# Reading a minibinder's interface with a ribosomal protein acetyltransferase

The starting design is a 72-residue helical minibinder that lies against its target, [ribosomal protein bS18]-alanine N-acetyltransferase, mainly through helices 2 and 4. All structures and binding effects here are predicted by computer rather than measured in a laboratory.

Target sequence: MLQIAPLDWQPEIVVVEQQAHALAWSERLLQSCFGSGYKNWGAWVDQHLAAFLIVQEVLDEWTVMNIATAVRFQRQGVATQLIQHLQKQASQQQAIIWLEVRASNEAAIQLYLKCGFVERGKRARYYRNADDTREDAIVMSWQA

Starting design: DLYDKVFTDKQRRFLAQLLDAERHFREFGFTEVADRIARLIERFVEEPDTVDIAVFYAERRDIVRDTFESLR

This is the structural model for those sequences.
């Protein structure tokens, strides 16, 4: 049974991050997001951390800084449920949600479009690839 | 004082968040992020009559995201 709740720092966050991203954030960078100005959520399946969401809050503008799903829980709707949970929270506080996604990540773009996010622009050559080339970011937002 | 008379409640809350964020990143050892936030704070308080908080929201967001992407 999937349960979503506020996420405090725990070492398994590093494991989930490394499974989800080829260019994973360091433990230090992840830890720096567990303090003032952040609202972070986890998704658990039977007490295992299946996914997490790191959100920077600046008054009524919330930014998805990172979202990661552990490999054994990928493609099971966990990320969608985390995003929908965030949208419910943002509606209650009249906040707008911003995010950026690699232009090549069609699955994530389609997920966000189905959740009602709208493309707002592009940031040229924003993301670094493992081979040191760069790709565009698609900037998206959502508001209730 | 000009800052007390010019700043709206929303602007004062935003300034408080910027000050907290600068302290947080500095204490955590992300000096470059903290320095960029400090420069944003200076601009925010030095131009109170022309402050468009939406512009500063976007810049605050970009400082953190851009720096984190550069550190990956």

The binder's Phe14, Tyr57 and Arg60 gather around the target's Val58, at the end of a strand. Its Phe28, Phe30 and Phe68 cover a helical stretch running from the target's Arg28 to Cys33. Charged residues on helix 4 reach the target's Glu61, Glu100 and Arg123. Every mutation below is in the binder, and each mutant is built on and compared with the running best, initially this design.

## Helix 4 and the surface around the target's Val58

Does R60V favour binding or disfavour it?

Result: Neither, the prediction suggests, so the running best stays. On helix 4, the binder's Arg60 hydrogen-bonds to the target's Gln56 and rests against Val58. The shorter valine only grazes them, which suggests that the hydrogen bond is dispensable.

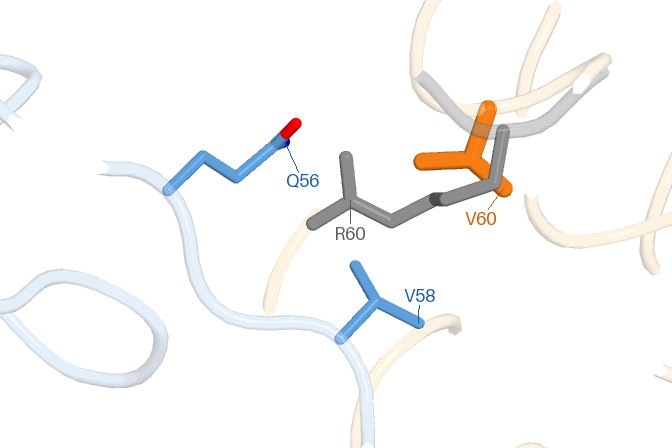
R60V beside the target's Gln56 and Val58, with the old side chain gray, the new one orange and target residues blue. Dashes in these pictures mark polar contacts in a single prediction; the text follows the consensus of the predictions, so the two can differ.

Should the pair R13V and F68V be avoided?

Result: Yes, predicted binding drops. The binder's Arg13, on helix 2, lies against the target's Leu59, while Phe68, on helix 4, covers the target's Trp25, Leu29 and Cys33. The mutant cannot be placed reliably. Valine may be too short at either site, but the two effects cannot be separated.

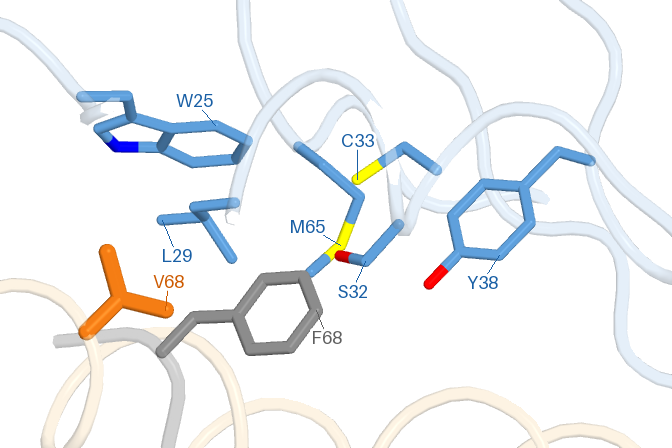
F68V among the target's Trp25, Leu29, Cys33 and Met65.

Would you keep the F30S and R61L mutant or drop it?

Result: Drop it; modelled binding suffers. The binder's loop residue Phe30 touches the target's Arg28, Leu29 and Ser32. Its Arg61 forms a salt bridge with the target's Glu61 and leans on Thr63 and Trp98. The mutant's position is uncertain, and losing either the ring or the charge could be responsible.

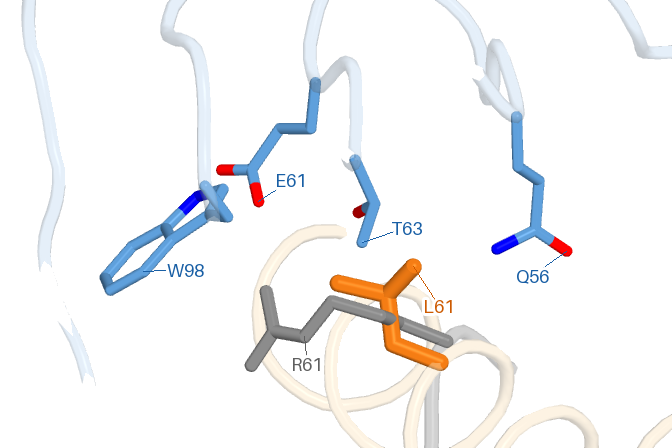
R61L, overlaid on the earlier design's pose, near the target's Glu61, Thr63 and Trp98.

Is it correct to say that the I53L and Y57M mutant outperforms the running best?

Result: Correct; it is predicted to bind far better and becomes the running best. On helix 4, Ile53 has no lasting target contact, and Leu53 just brushes the target's Leu59. Met57 meets the same target residues as tyrosine: Val58, Leu59 and Glu61. Elsewhere, the binder's Leu71 gains the target's Leu29, while its Val64 leaves the target's Met65. Flexible methionine may fit more snugly than a ring, though this pair alone cannot assign the credit.

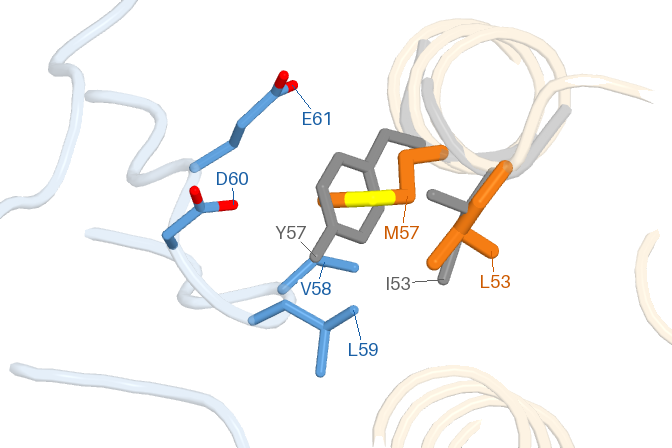
Y57M and I53L beside the target's Val58, Leu59 and Glu61.

Does M57W favour binding or disfavour it?

Result: It strongly disfavours predicted binding, and Met57 stays. Tryptophan still touches the target's Val58, Leu59 and Glu61, but the binder's Arg61 loses its salt bridge to Glu61, and its Asp66 loses a hydrogen bond to the target's Tyr126. The bulky ring probably disturbs how helix 4 sits.

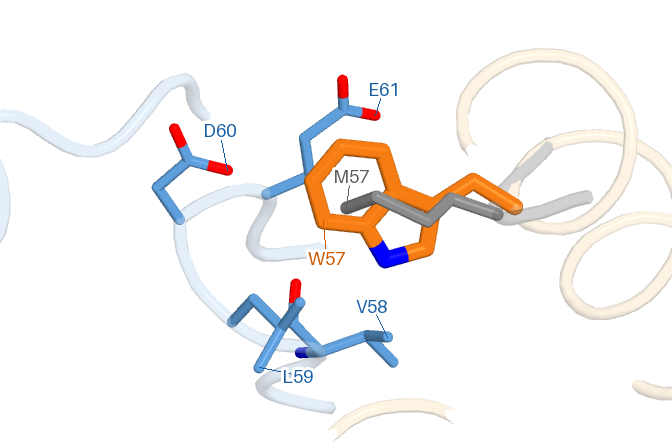
M57W against the target's Val58, Leu59 and Glu61.

## The end of helix 4 and the patch around the target's Leu29

Should the combination L53P, R60H and F68Y be avoided?

Result: Yes, computed binding drops sharply. Pro53 gives up the light touch on the target's Leu59, and His60 scarcely reaches Gln56 and Val58. Tyr68 keeps the phenylalanine's packing and adds hydrogen bonds to the target's Ser32 and Tyr38, which do not rescue the mutant. Proline tends to break helices, making it a plausible but unproven culprit.

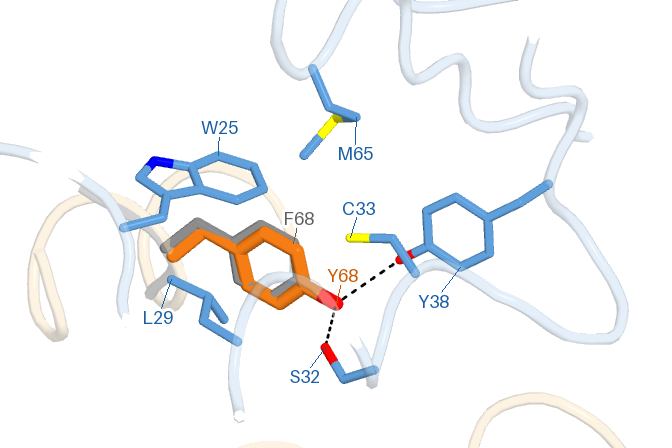
F68Y with the target's Trp25, Leu29, Ser32 and Tyr38.

Would you keep the F14I and E69L mutant or drop it?

Result: Drop it; predicted binding suffers badly. In the running best, Phe14 on helix 2 covers the target's Val58 and Leu59, and Glu69 lies along the target's Tyr126 and Tyr127. No trustworthy arrangement emerges for the mutant. Isoleucine may lack the ring's reach, or leucine may suit the partly polar tyrosines poorly.

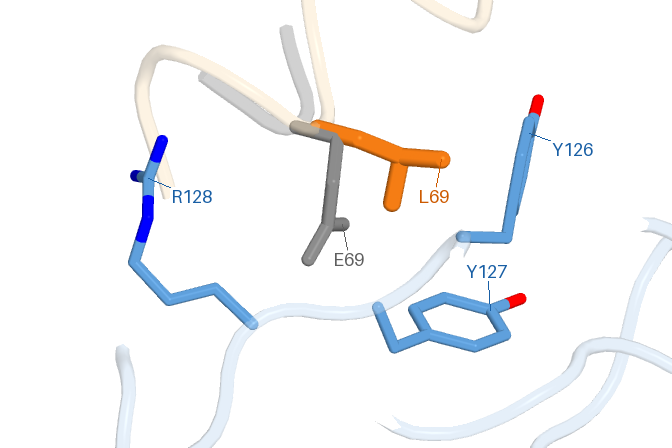
E69L near the target's Tyr126, Tyr127 and Arg128.

Is it correct to say that F28Y outperforms the running best?

Result: Incorrect; predicted binding is on par, and Phe28 stays. At the end of helix 2, either ring rests on the target's Gln31 and Ser32, although the mutant lacks a backbone hydrogen bond to the target's Arg28. This polar surface seems to tolerate the hydroxyl without rewarding it.

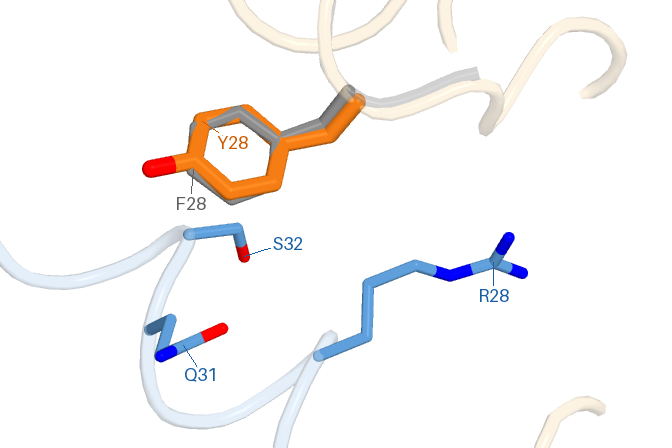
F28Y beside the target's Arg28, Gln31 and Ser32.

Do F14Q, R60Y and R61N together favour binding or disfavour it?

Result: They heavily disfavour it in the prediction. The mutations replace the binder's ring over the target's Val58 and Leu59, the arginine beside Gln56, and the arginine paired with Glu61. The mutant has no dependable placement. Losing nonpolar cover and a salt bridge together could explain this, but no single mutation can be blamed.

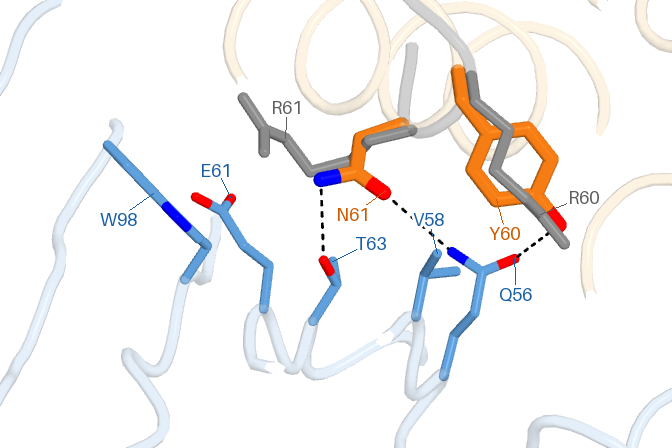
R61N and R60Y near the target's Gln56, Val58, Glu61 and Trp98.

Should T67H be avoided?

Result: No, it boosts predicted binding and joins the running best. The binder's Thr67 makes no consistent target contact, whereas histidine reaches the target's Leu29, beside the binder's Phe68 and Leu71. The ring probably extends the cover over this leucine, outweighing the packing that the binder's Phe30 and Arg65 lose.

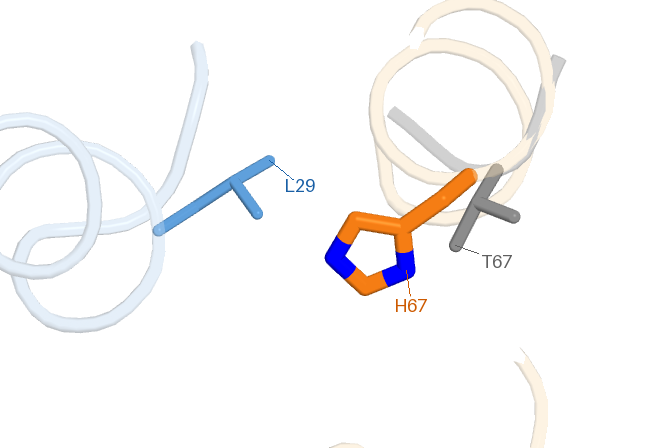
T67H next to the target's Leu29.

## Helix 2, the loops and their neighbours

Would you keep the H24N, V51I and R60F mutant or drop it?

Result: Keep it; computed binding improves, making this the running best. Asn24 preserves histidine's hydrogen bond to the backbone of the target's Ser32, and loop position 51 stays out of contact. Phe60 gives up the bond to the target's Gln56 but lies against Val58, a natural partner for a nonpolar ring. The binder's Asp20 also gains a hydrogen bond to the target's Ser36, and its Asp62 no longer crowds the like-charged Glu100 of the target. The gain belongs to the three mutations as a group.

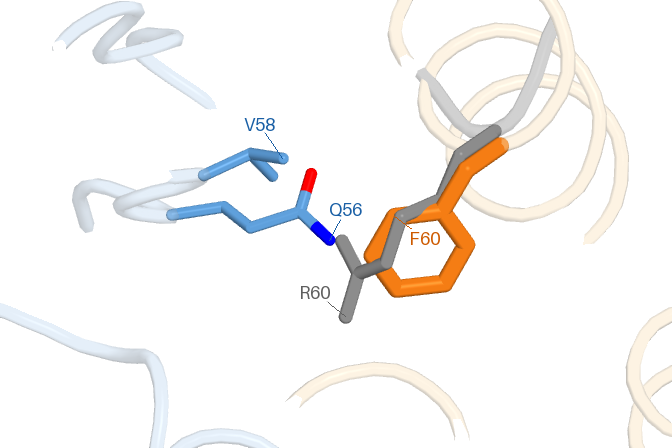
R60F beside the target's Gln56 and Val58.

Is it correct to say that N24R outperforms the running best?

Result: Incorrect; the two are expected to bind similarly, so Asn24 remains. Arginine keeps the hydrogen bond to the backbone of the target's Ser32 and also touches Gly35. Histidine, asparagine and arginine all make that bond, so the position seems to accept donors of several sizes.

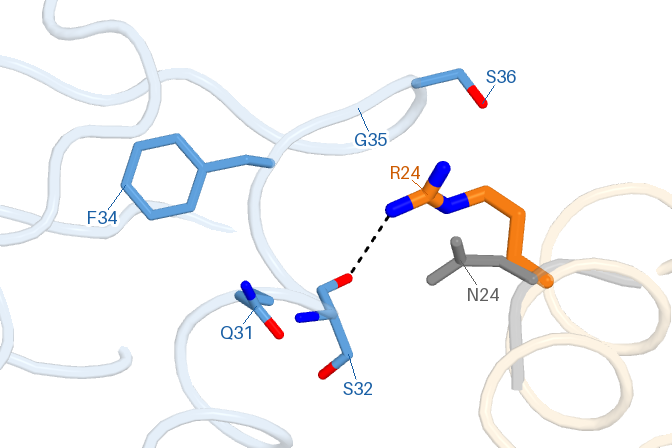
N24R near the target's Ser32, Gly35 and Ser36.

Do F28T, F30D and F60Q together favour binding or disfavour it?

Result: They disfavour predicted binding. Thr28 leaves the target's Gln31 and Ser32, Asp30 trades packing on the target's Arg28 and Leu29 for a salt bridge to Arg28, and Gln60 hardly meets Val58. The binder's Asp20 and Asn24 also lose their hydrogen bonds. New charge pairing apparently cannot repay the loss of three rings.

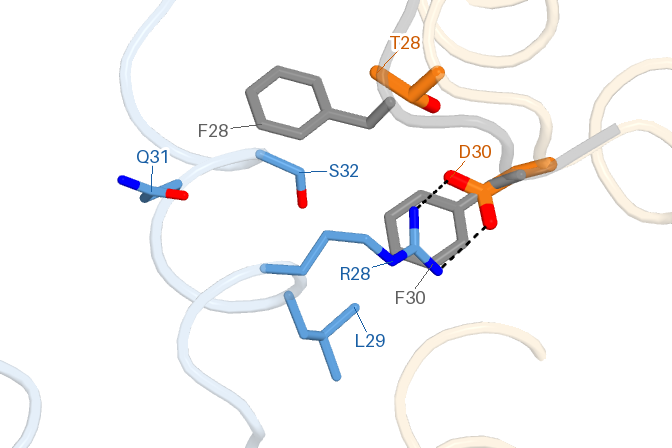
F28T and F30D by the target's Arg28, Leu29, Gln31 and Ser32.

Should the pair F7L and E59A be avoided?

Result: Not necessarily; it is neutral in the prediction, and the running best is unchanged. Neither binder position, 7 in a loop or 59 on helix 4, holds a contact with the target before or after. The binder's Asp66 loses its salt bridge to the target's Arg123 at no evident cost.

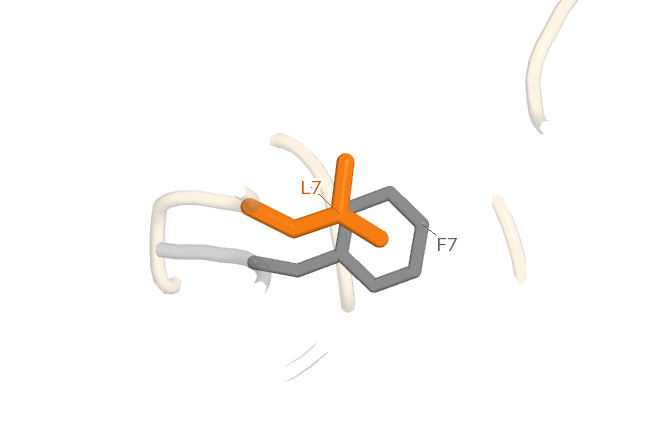
F7L, with no target residue close enough to draw.

## Along the binding face of helix 4

Would you keep the L53Y and M57Q mutant or drop it?

Result: Drop it; modelled binding suffers. Tyr53 makes fuller contact with the target's Leu59. Gln57 still touches Leu59 and Glu61, but replaces methionine's packing on Val58 with hydrogen bonds to that residue's backbone and to the target's Asp60. Those bonds may not repay the cost of taking an amide out of water, although Tyr53 could also be at fault.

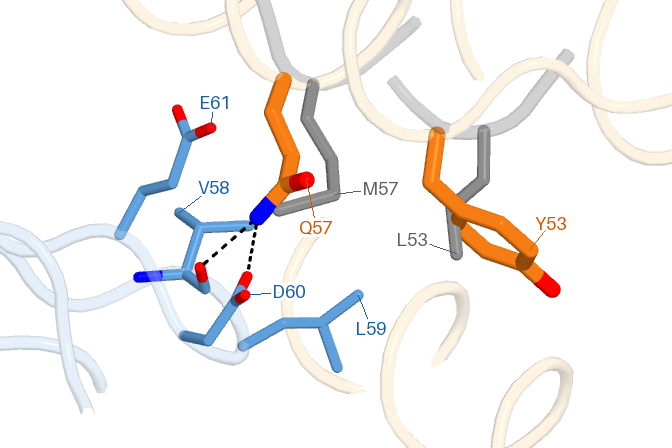
M57Q and L53Y beside the target's Val58, Leu59, Asp60 and Glu61.

Is it correct to say that F68L outperforms the running best?

Result: Incorrect; it is computed to be level, and Phe68 stays. Leucine no longer reaches the target's Cys33 but still meets Trp25, Leu29 and Met65. This patch seems to need nonpolar bulk, which does not have to be aromatic.

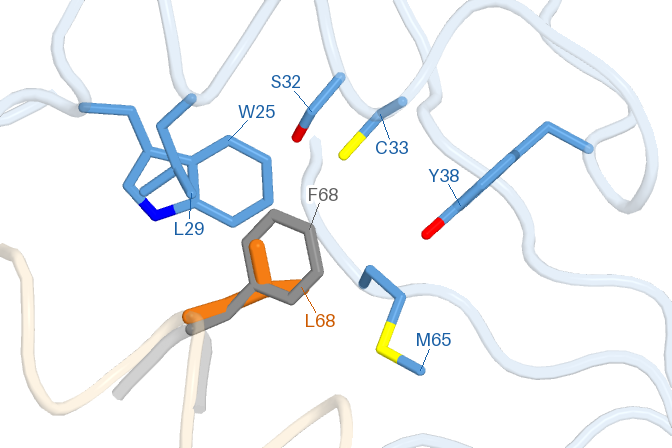
F68L among the target's Trp25, Leu29, Cys33 and Met65.

Do M57Y and F60Y together favour binding or disfavour it?

Result: They disfavour it, by prediction. Tyr57 touches the same target residues as methionine, and Tyr60 keeps Val58 while adding a hydrogen bond to the target's Gln56. The binder's Phe14, however, loses the target's Leu59, hinting that the new rings disturb neighbouring packing.

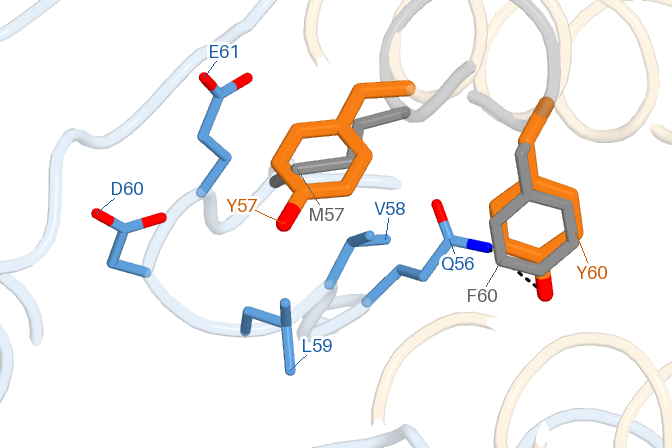
M57Y and F60Y near the target's Gln56, Val58, Leu59 and Glu61.

Should D66Q be avoided?

Result: Not necessarily; predicted binding hardly shifts, and Asp66 stays. The binder's aspartate forms a salt bridge with the target's Arg123 and a hydrogen bond with Tyr126, while glutamine only skims Tyr126. These links seem to add little, perhaps because water competes for them.

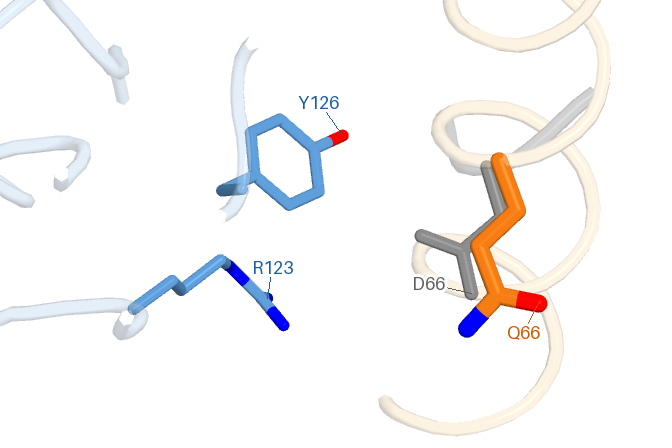
D66Q beside the target's Arg123 and Tyr126.

Would you keep the M57Y mutant or drop it?

Result: Drop it; expected binding falls. Tyrosine retains the target's Val58 and Glu61, but both it and the binder's Phe14 lose Leu59. This single mutation shows that methionine is favoured over the original tyrosine here, and suggests that Y57M contributes to the earlier gain with I53L.

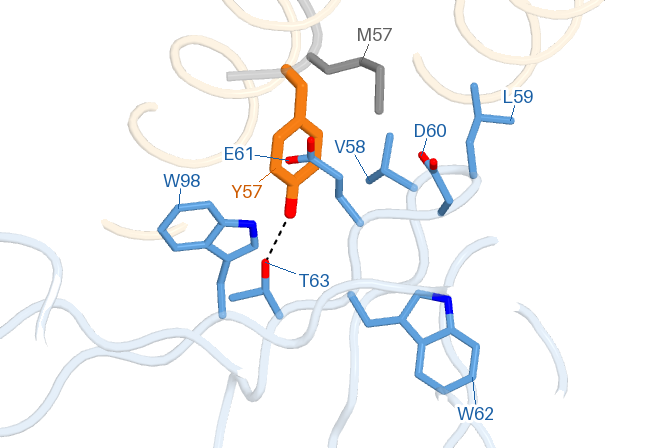
M57Y among the target's Val58, Leu59, Asp60 and Glu61.

## What this target wants from a binder

The overall best carries H24N, V51I, I53L, Y57M, R60F and T67H. It is predicted to bind far better than the starting design, with a confidently modelled interface.

Final design: DLYDKVFTDKQRRFLAQLLDAERNFREFGFTEVADRIARLIERFVEEPDTIDLAVFMAEFRDIVRDHFESLR

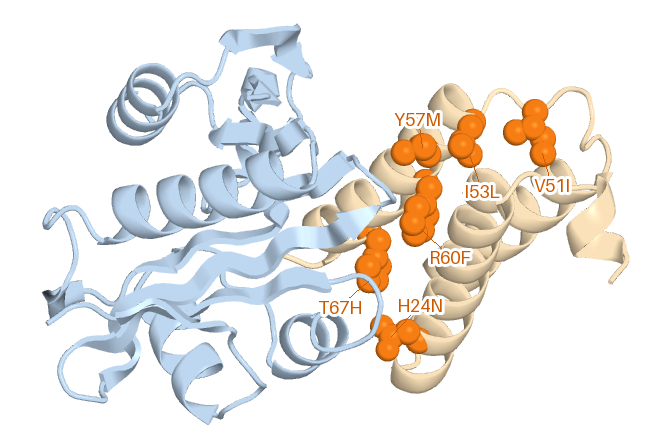
The final complex, with the target pale blue, the binder pale orange and side chains that differ from the start shown as orange spheres.

The predictions favour close cover of two nonpolar patches. Around the target's Val58 and Leu59, the clearest preference is for slender, flexible methionine at binder position 57, flanked by Phe14 and Phe60. Around the target's Trp25 and Leu29, they favour histidine over threonine at binder position 67 and accept phenylalanine or leucine at 68, with Phe30 and Leu71 completing the cover.

At the edges, the modelled binder does well with an aromatic ring at 28 and a hydrogen-bond donor at 24. Its Arg61, paired with the target's Glu61, looks worth retaining, as do Phe14, Phe30 and Glu69, though each is changed only alongside other residues. Binder positions 7, 59 and 66 appear tolerant.

The predictions argue against tyrosine and especially tryptophan at 57 and, less certainly, against proline within helix 4 or small polar residues in place of the interface rings. Extra hydrogen bonds and salt bridges appear to be a poor exchange for well-fitted nonpolar packing on this target.